User: The target is the antibiotic biosynthesis monooxygenase of a Gemmatimonadaceae bacterium.

Target sequence: MIVVVSRFRVANGMEESVRRAFIERPHRVDRAPGFLGVEALTDREDPTIFYLVTRWTDVESFEEWYGSDEHQRSHALIPDGLKLDAGWTAVRYLLPVDSEGHEEELP

Starting nanobody, numbered sequentially: EVQLVESGGGLVQTGDSLRLSCAASGSIDSPAVWAWFRQAPGKQRELVARVLSARSIHYADFAKVRFTISRDTAKQTVYLQMSSLRPEDTAVYYCAVKLVFLTYWGQGTQVTVSS

Computed backbone of the complex, before any changes:
């Protein structure tokens, strides 16, 4: 299992619109092969900072989604006119610290 | 701020090969999708190829056999090797880099394939 964290910071005061978009939109990624889950989070002290935490069976599954047309179409989730702080925008591939705790059997 | 500069376009004959390059200014130190798009006159911009890593490369159906995308990570450069060019490949070719919801676009480089 791999955890992929995408972080970004809103630079133009649209953070409420971004938060609403994540609440109101279905997750297109739910049908992606190897997808295990997503959480959209905001920083407790700075509401302009967002984290998308996604879980995948492997890196290849995430990368197939991330580069896909379906991911591009999920961009409609994002409000028009959004500006981000480019220096804050990042993607990280993470491993669970207790990765051996997953006993889930797949069909 | 990241700026993308394409190069390598030009006028070529049917059957020729051509290599496009796209170099980024500024540092990109996260996984990002590098892509080539193209737009012919009167048509919508379409994906040609994209690469996230050596093991995550995708081609449009028309490009699978004839085109190869590759990266030089040290130079922050992506390439598109185009072989067996056809008049239908005539278009402006655009480099793009996507990092989360940021998309950087290059200015485009013209490729013209004469019969």
């Amino acid at each position: 299992m791999i955890v992929v964290v995408s972080r970004f910071r809103v630079a133009n005061g649209m953070e409420e619109s971004v938060r609403r978009a994540f609440i109101e939109r279905p997750h297109r990624v739910d049908r992606a092969p190897g997808f295990l889950g997503v959480e959209a989070l905001t920083d407790r002290e700075d509401p302009t900072i967002f984290y998308l935490v996604t879980r995948w069976t492997d890196v290849e599954s995430f990368e197939e989604w991330y580069g896909s047309d379906e991911h591009q179409r999920s961009h409609a989730l994002i409000p028009d006119g959004l500006k981000l702080d480019a220096g804050w925008t990042a993607v990280r591939y993470l491993l669970p610290v207790d990765s051996e705790g997953h006993e889930e059997e797949l069909p | 701020e990241v700026q993308l500069v394409e190069s390598g376009g030009g006028l070529v004959q049917t059957g020729d090969s051509l290599r496009l390059s796209c170099a980024a200014s500024g540092s990109i130190d996260s996984p990002a999708v590098w892509a080539w798009f193209r737009q012919a006159p009167g048509k919508q911009r379409e994906l040609v190829a994209r690469v996230l890593s050596a093991r995550s490369i995708h081609y449009a159906d028309f490009a699978k056999v004839r085109f190869t995308i590759s990266r030089d990570t040290a130079k922050q450069t992506v390439y598109l090797q185009m072989s067996s060019l056809r008049p239908e490949d005539t278009a402006v070719y655009y480099c793009a880099v996507k990092l989360v919801f940021l998309t950087y676009w290059g200015q485009g480089t013209q490729v013209t394939v004469s019969s």

Advisor: All structures and binding outcomes here are computed predictions, not measurements.

User: In the nanobody's CDR2, R50 contacts the target's G67 and S68, and L52 lies against its E63 and Y66. Can I order R50K/L52W without losing binding?

Advisor: Yes, binding should hold steady. K50 keeps the hydrogen bond to the target's G67 backbone and adds a salt bridge to D69, while W52 bonds to its E63 backbone. These bring no predicted advantage, so the baseline stays.

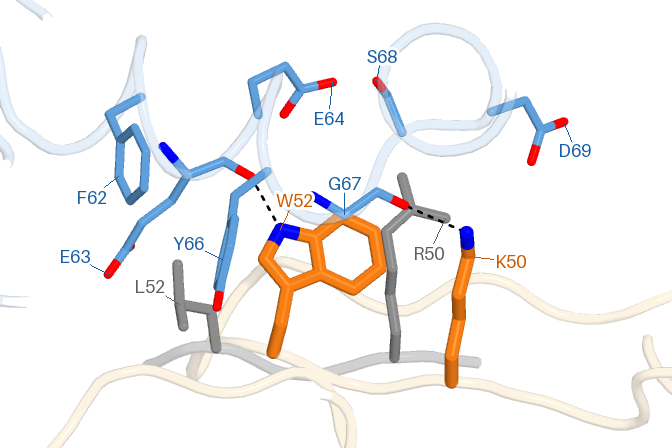
R50K/L52W near the target's E63, G67 and D69, with old side chains gray, new ones orange and target residues blue. Throughout, dashed lines are the polar contacts of just the one model drawn; the text goes by what most predictions agree on, which may be fewer bonds.

User: In CDR1, P31 touches the target's V91 and Y93, and V33 its Y66. L99 in CDR3 meets its T89. Would you keep P31A/V33M/L99W or drop it?

Advisor: Either way; predicted binding hardly shifts, and the baseline stands. M33 extends to the target's G67 and W99 to its A86, but A31 loses Y93 and the nanobody repositions. Gains and losses may cancel.

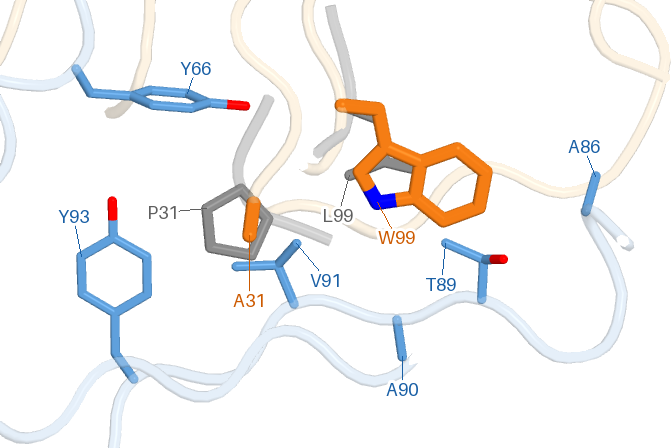
P31A and L99W near the target's A86, T89, V91 and Y93.

User: K98 hydrogen-bonds to the target's Q72, L102 touches its L84, A86 and T89, and R50 holds its G67. Is R50Q/K98R/L102H a gain or a loss?

Advisor: Seemingly a loss, with no reliable complex predicted. A polar histidine may suit the target's L84 poorly, but any of the changes could be responsible.

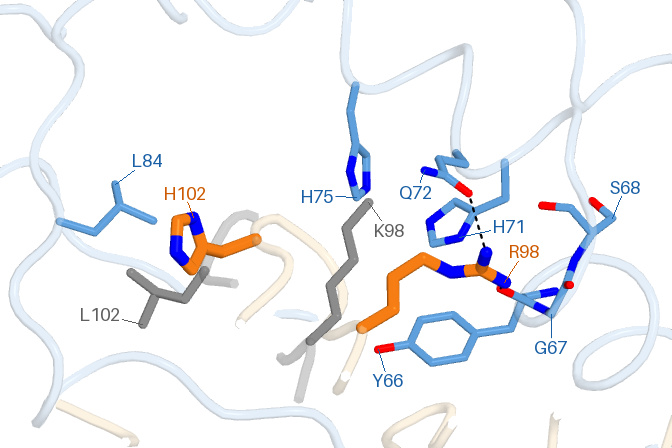
K98R and L102H near the target's Y66, Q72 and L84.

User: A32 in CDR1 has no lasting target contact. Does A32N enhance affinity over the baseline?

Advisor: No, predicted affinity is diminished, and the binding mode becomes uncertain. Contacts don't explain this; the loop may need alanine to keep its shape.

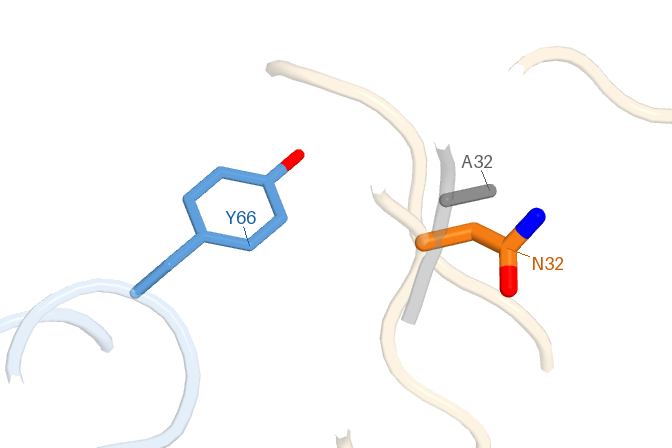
A32N near the target's Y66.

User: P31 rests on the target's strand residues V91 and Y93. If we make P31I, do we lose affinity?

Advisor: No, we are predicted to gain it, and this becomes the baseline. I31 touches the same residues, and its branched hydrocarbon probably covers them better. The nanobody's K98 also gains hydrogen bonds with the target's Y66, though S30 and L102 give up some contacts.

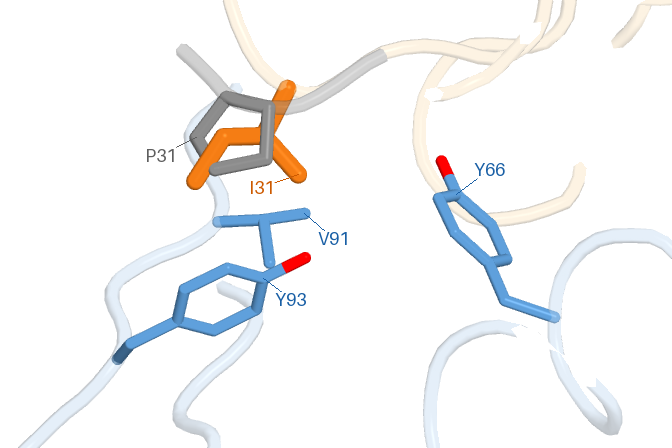
P31I beside the target's V91 and Y93.

User: A54 in CDR2 makes no consistent contact. Can I order A54E without worrying about binding?

Advisor: No, predicted binding drops. E54 finds no partner either, so the cause is unclear. Extra negative charge may be unwelcome in a loop facing the target's E63.

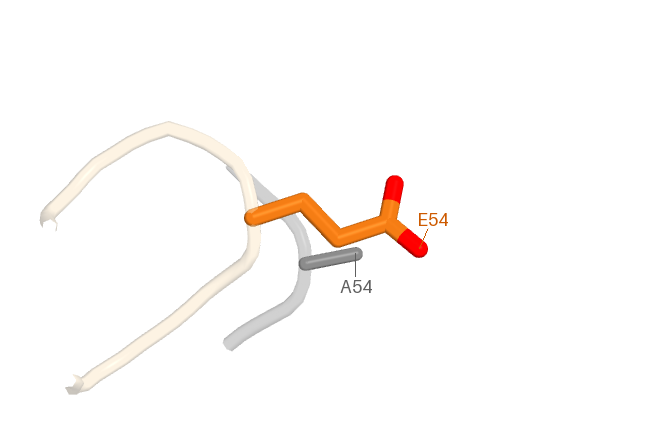
A54E, with no target residue close enough to draw.

User: D29 in CDR1 touches the target's A90, bonds to its V91 backbone and pairs with R92. K98 engages the target's Y66 and H71, and L99 grazes its Y66, A86 and T89. Keep or drop D29N/K98E/L99T?

Advisor: Drop it; predicted binding suffers badly, and no dependable pose emerges. Reversing the charge at the well-connected K98 is a plausible cause, though it isn't isolated.

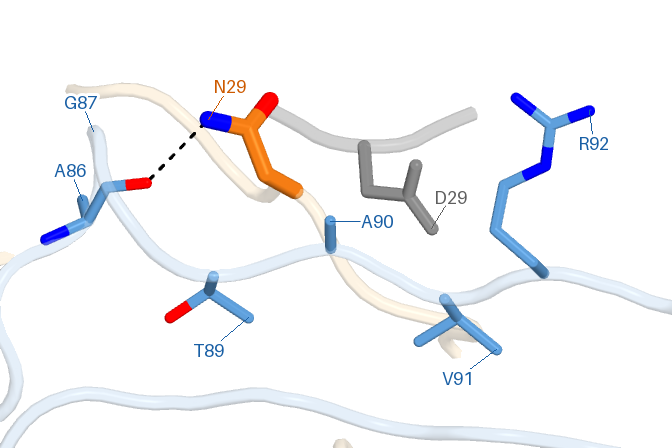
D29N near the target's A90, V91 and R92.

User: D29 has that salt bridge to the target's R92. In CDR3, L102 touches the target's L84 and T103 brushes its Q72. Is D29S/L102I/T103R a gain or a loss?

Advisor: Seemingly a gain in the model, and all of it enters the baseline. S29 keeps the target's A90 and V91 without the salt bridge, I102 stays on its L84, and R103 hydrogen-bonds to its Q72. Arginine's longer reach may help, but the credit can't be divided.

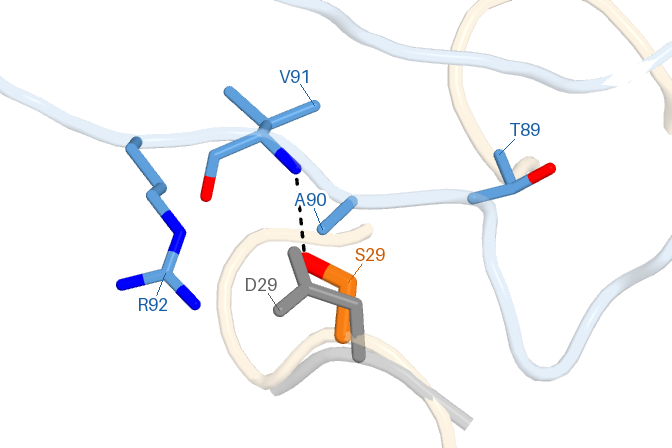
D29S near the target's A90, V91 and R92.

User: V33 leans on the target's Y66, and F101 in CDR3 nestles among its F8, H75, I78 and L82. Does V33Q/F101T enhance affinity?

Advisor: No, predicted affinity is greatly diminished, with no trustworthy complex. Threonine is probably too small and polar for that largely hydrophobic pocket, although Q33 may contribute.

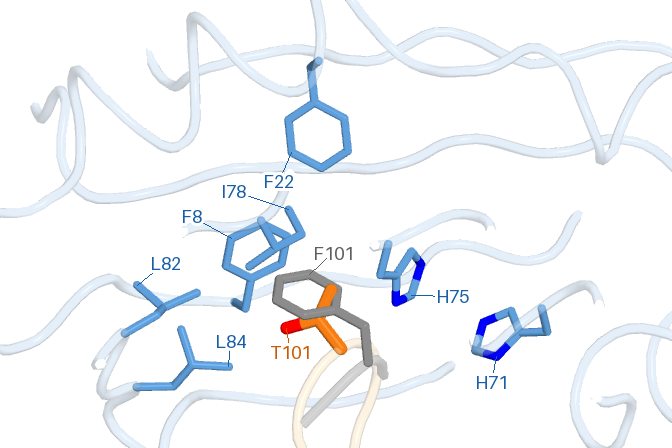
F101T among the target's F8, F22, H75, I78 and L82.

User: S56 in CDR2 only skims the target's E63, as L99 does its Y66, A86 and T89. If we make S56E/L99S, do we lose affinity?

Advisor: Yes, predicted affinity falls sharply, and the nanobody has no clear placement. E56 could repel the target's E63, while S99 removes bulk that may support CDR3.

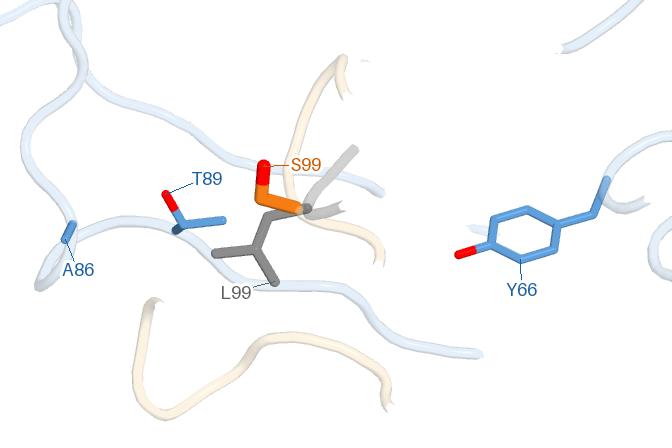
L99S near the target's Y66, A86 and T89.

User: S29 touches the target's A90 and bonds to its V91 backbone, and R50 bonds to its G67 backbone. Can I safely order S29Y/R50T?

Advisor: No, binding is expected to drop steeply. Y29 moves to the target's R92, with the nanobody's S30 taking over its old contacts. T50 seems too short to reach the target's G67, and K98 loses hold of the target's Y66. Loosening the grip on that helix may be the cost.

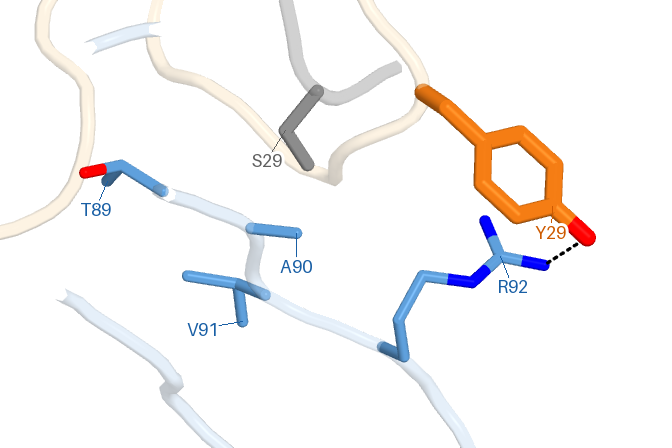
S29Y near the target's A90, V91 and R92.

User: I102 sits against the target's L84. Would you keep I102G or drop it?

Advisor: Drop it; predicted binding suffers severely, leaving no credible pose. Glycine removes the hydrophobic contact and probably makes CDR3 floppier right beside F101.

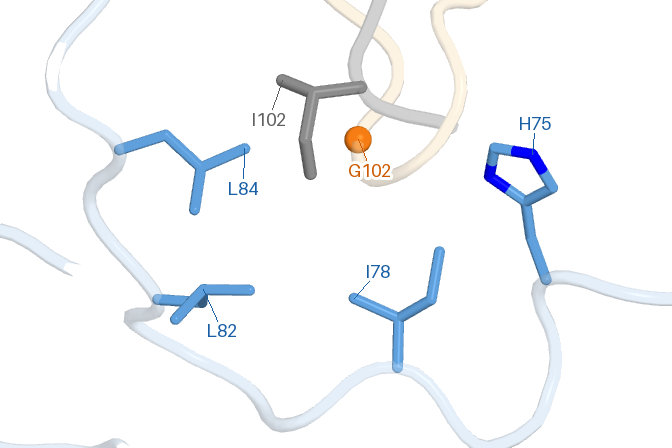
I102G near the target's I78, L82 and L84.

User: L52 contacts the target's E63 and Y66. V100 in CDR3 touches its S6 and T89 and makes a backbone hydrogen bond to its Y66. Is L52F/V100A a gain or a loss?

Advisor: Seemingly a large loss, with no convincing complex predicted. Since an earlier mutant tolerates tryptophan at 52, the likelier cause is alanine underfilling V100's site.

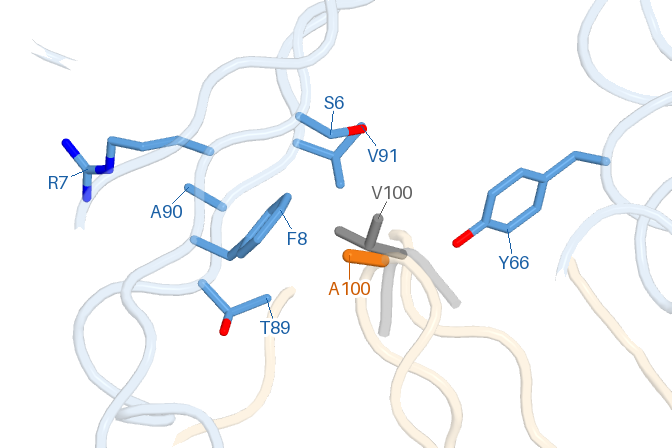
V100A near the target's S6, F8, Y66 and T89.

User: S29 holds the target's A90 and V91, and A32 now grazes its Y66. Does S29D/A32P improve on the baseline's affinity?

Advisor: No, predicted affinity is much diminished. D29 only brushes the target, P32 makes no stable contact, and K98's backbone bond to the target's Y66 disappears. Earlier baselines carry D29, so I suspect proline distorts CDR1.

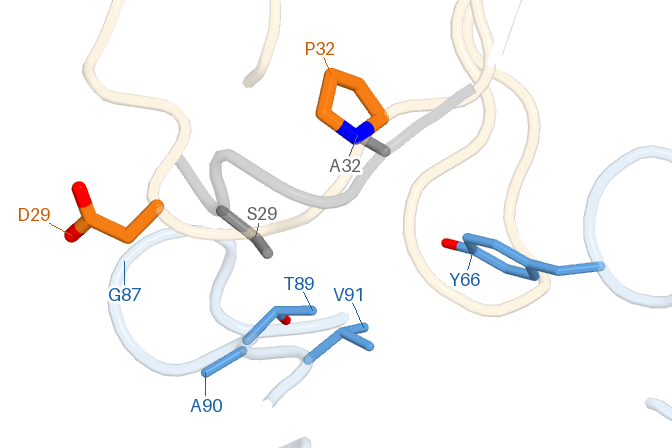
S29D/A32P near the target's Y66, A90 and V91.

User: K98 lies along the target's Y66 and H71, hydrogen-bonding to both, and S29 bonds to its V91. If we make S29L/K98F, do we lose affinity?

Advisor: Yes, modelled affinity falls a long way. L29 makes a backbone bond to the target's R92 instead, and F98 has no lasting contact. A phenyl ring cannot supply lysine's side-chain hydrogen bonds, which may explain part of the loss.

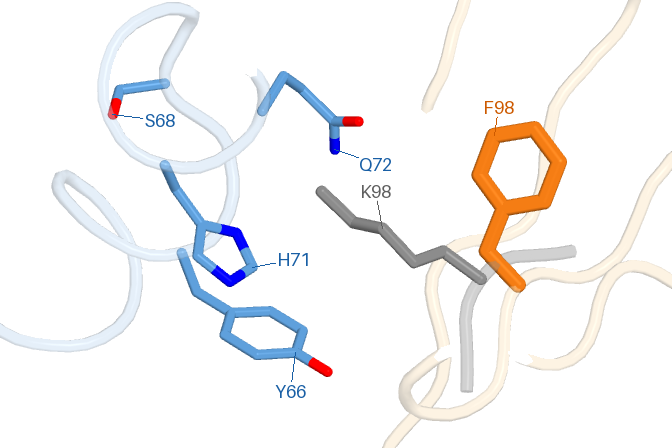
K98F near the target's Y66, H71 and Q72.

User: L99 contacts the target only lightly, while V100 meets its S6, T89 and Y66. Can I order L99T/V100I without losing binding?

Advisor: No, predicted binding drops heavily. I100 reaches further, to the target's F8 and V91, and T99 remains peripheral, but K98 loses its hydrogen bonds with the target's Y66. Either change might displace CDR3, so broader contact need not mean a better fit.

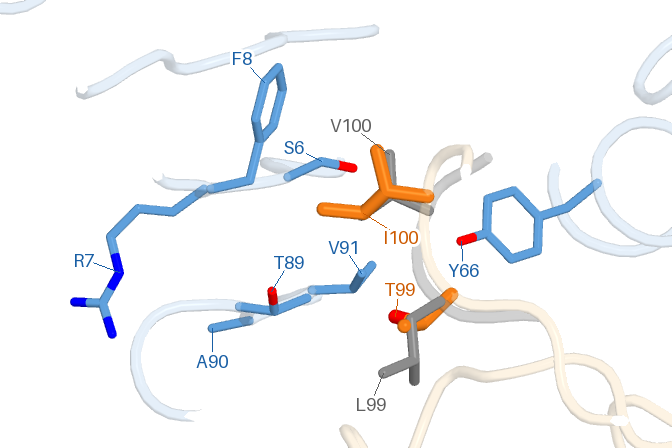
L99T/V100I near the target's S6, F8, Y66, T89 and V91.

User: R55 in CDR2 forms a salt bridge with the target's E60, and K98 grips its Y66 and H71. Keep or drop R55Q/K98S?

Advisor: Drop it; predicted binding suffers. Q55 loses the salt bridge, and S98 just skims the target's Y66 and Q72. Both changes remove a long, positive side chain, and either could matter.

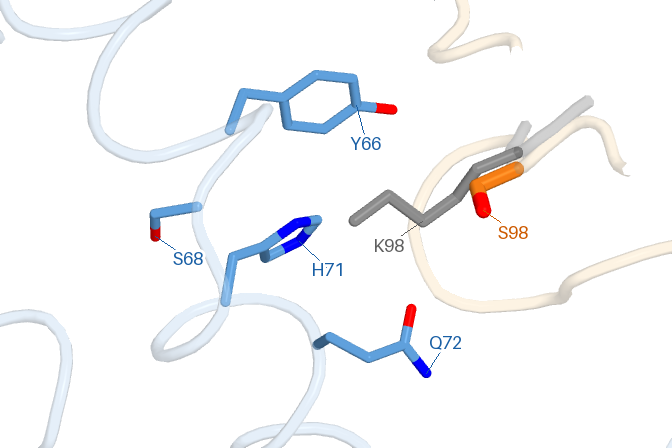
K98S near the target's Y66, H71 and Q72.

User: V33 touches the target's Y66, R55 pairs with its E60, and S56 brushes its E63. Is V33I/R55Y/S56T a gain or a loss?

Advisor: Seemingly a loss in the model. I33 keeps the target's Y66 and T56 bonds to its E63, but Y55 finds no partner and R103 releases the target's Q72. Those lost polar links may outweigh the new one.

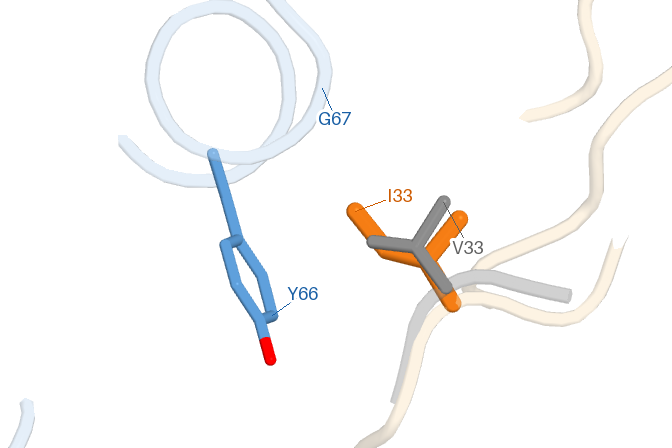
V33I near the target's Y66 and G67.

User: S30 in CDR1 has no regular contact in this baseline, and L52 meets the target's E63 and Y66. Does S30D/L52V enhance affinity?

Advisor: Yes, predicted affinity is enhanced, and both changes join the baseline. D30 makes no regular contact either, and V52 touches only the target's E63. The contacts don't explain the gain, though a smaller residue at 52 might let CDR2 settle better.

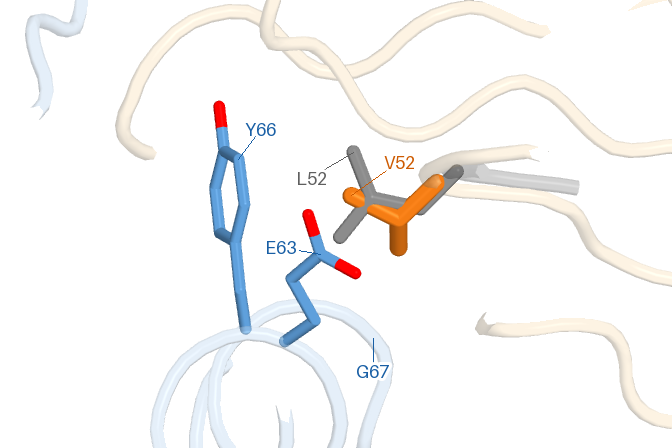
L52V near the target's E63, Y66 and G67.

User: Which design comes out best?

Advisor: That last mutant, which carries D29S/S30D/P31I/L52V/L102I/T103R. It has a confidently modelled interface and is predicted to bind far better than the start.

Final sequence: EVQLVESGGGLVQTGDSLRLSCAASGSISDIAVWAWFRQAPGKQRELVARVVSARSIHYADFAKVRFTISRDTAKQTVYLQMSSLRPEDTAVYYCAVKLVFIRYWGQGTQVTVSS

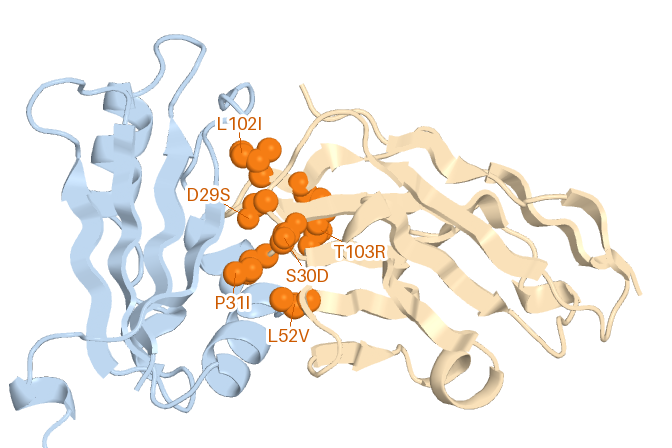
The final complex, with the target pale blue, the nanobody pale orange and the side chains that differ from the start as orange spheres.

User: What does this target want from a binder?

Advisor: The predictions favor a hydrophobic CDR3 tip. The nanobody's V100 fits against the target's S6, F8 and T89, its aromatic F101 sits among the target's F8, F22, H75, I78 and L82, and its leucine or isoleucine at 102 covers the target's L84.

Around that tip, they favor long, positive hydrogen-bond donors: K98 for the target's Y66, H71 and Q72, R103 for its Q72, and arginine or lysine at 50 for its G67 backbone. In CDR2, compact V52, S53 and S56 suit the target's E63, and R55 seems worth keeping. In CDR1, a small S29 bonds to the target's V91 backbone, hydrophobic I31 covers its V91 to Y93, and V33 rests on its Y66.

The predictions argue against replacing the nanobody's A32 or K98, shrinking positions 99 to 102, putting bulky residues at 29, or adding glutamate to CDR2. Only P31I, A32N, A54E and I102G appear as single changes, so the other preferences are inferred from contacts and combined mutants.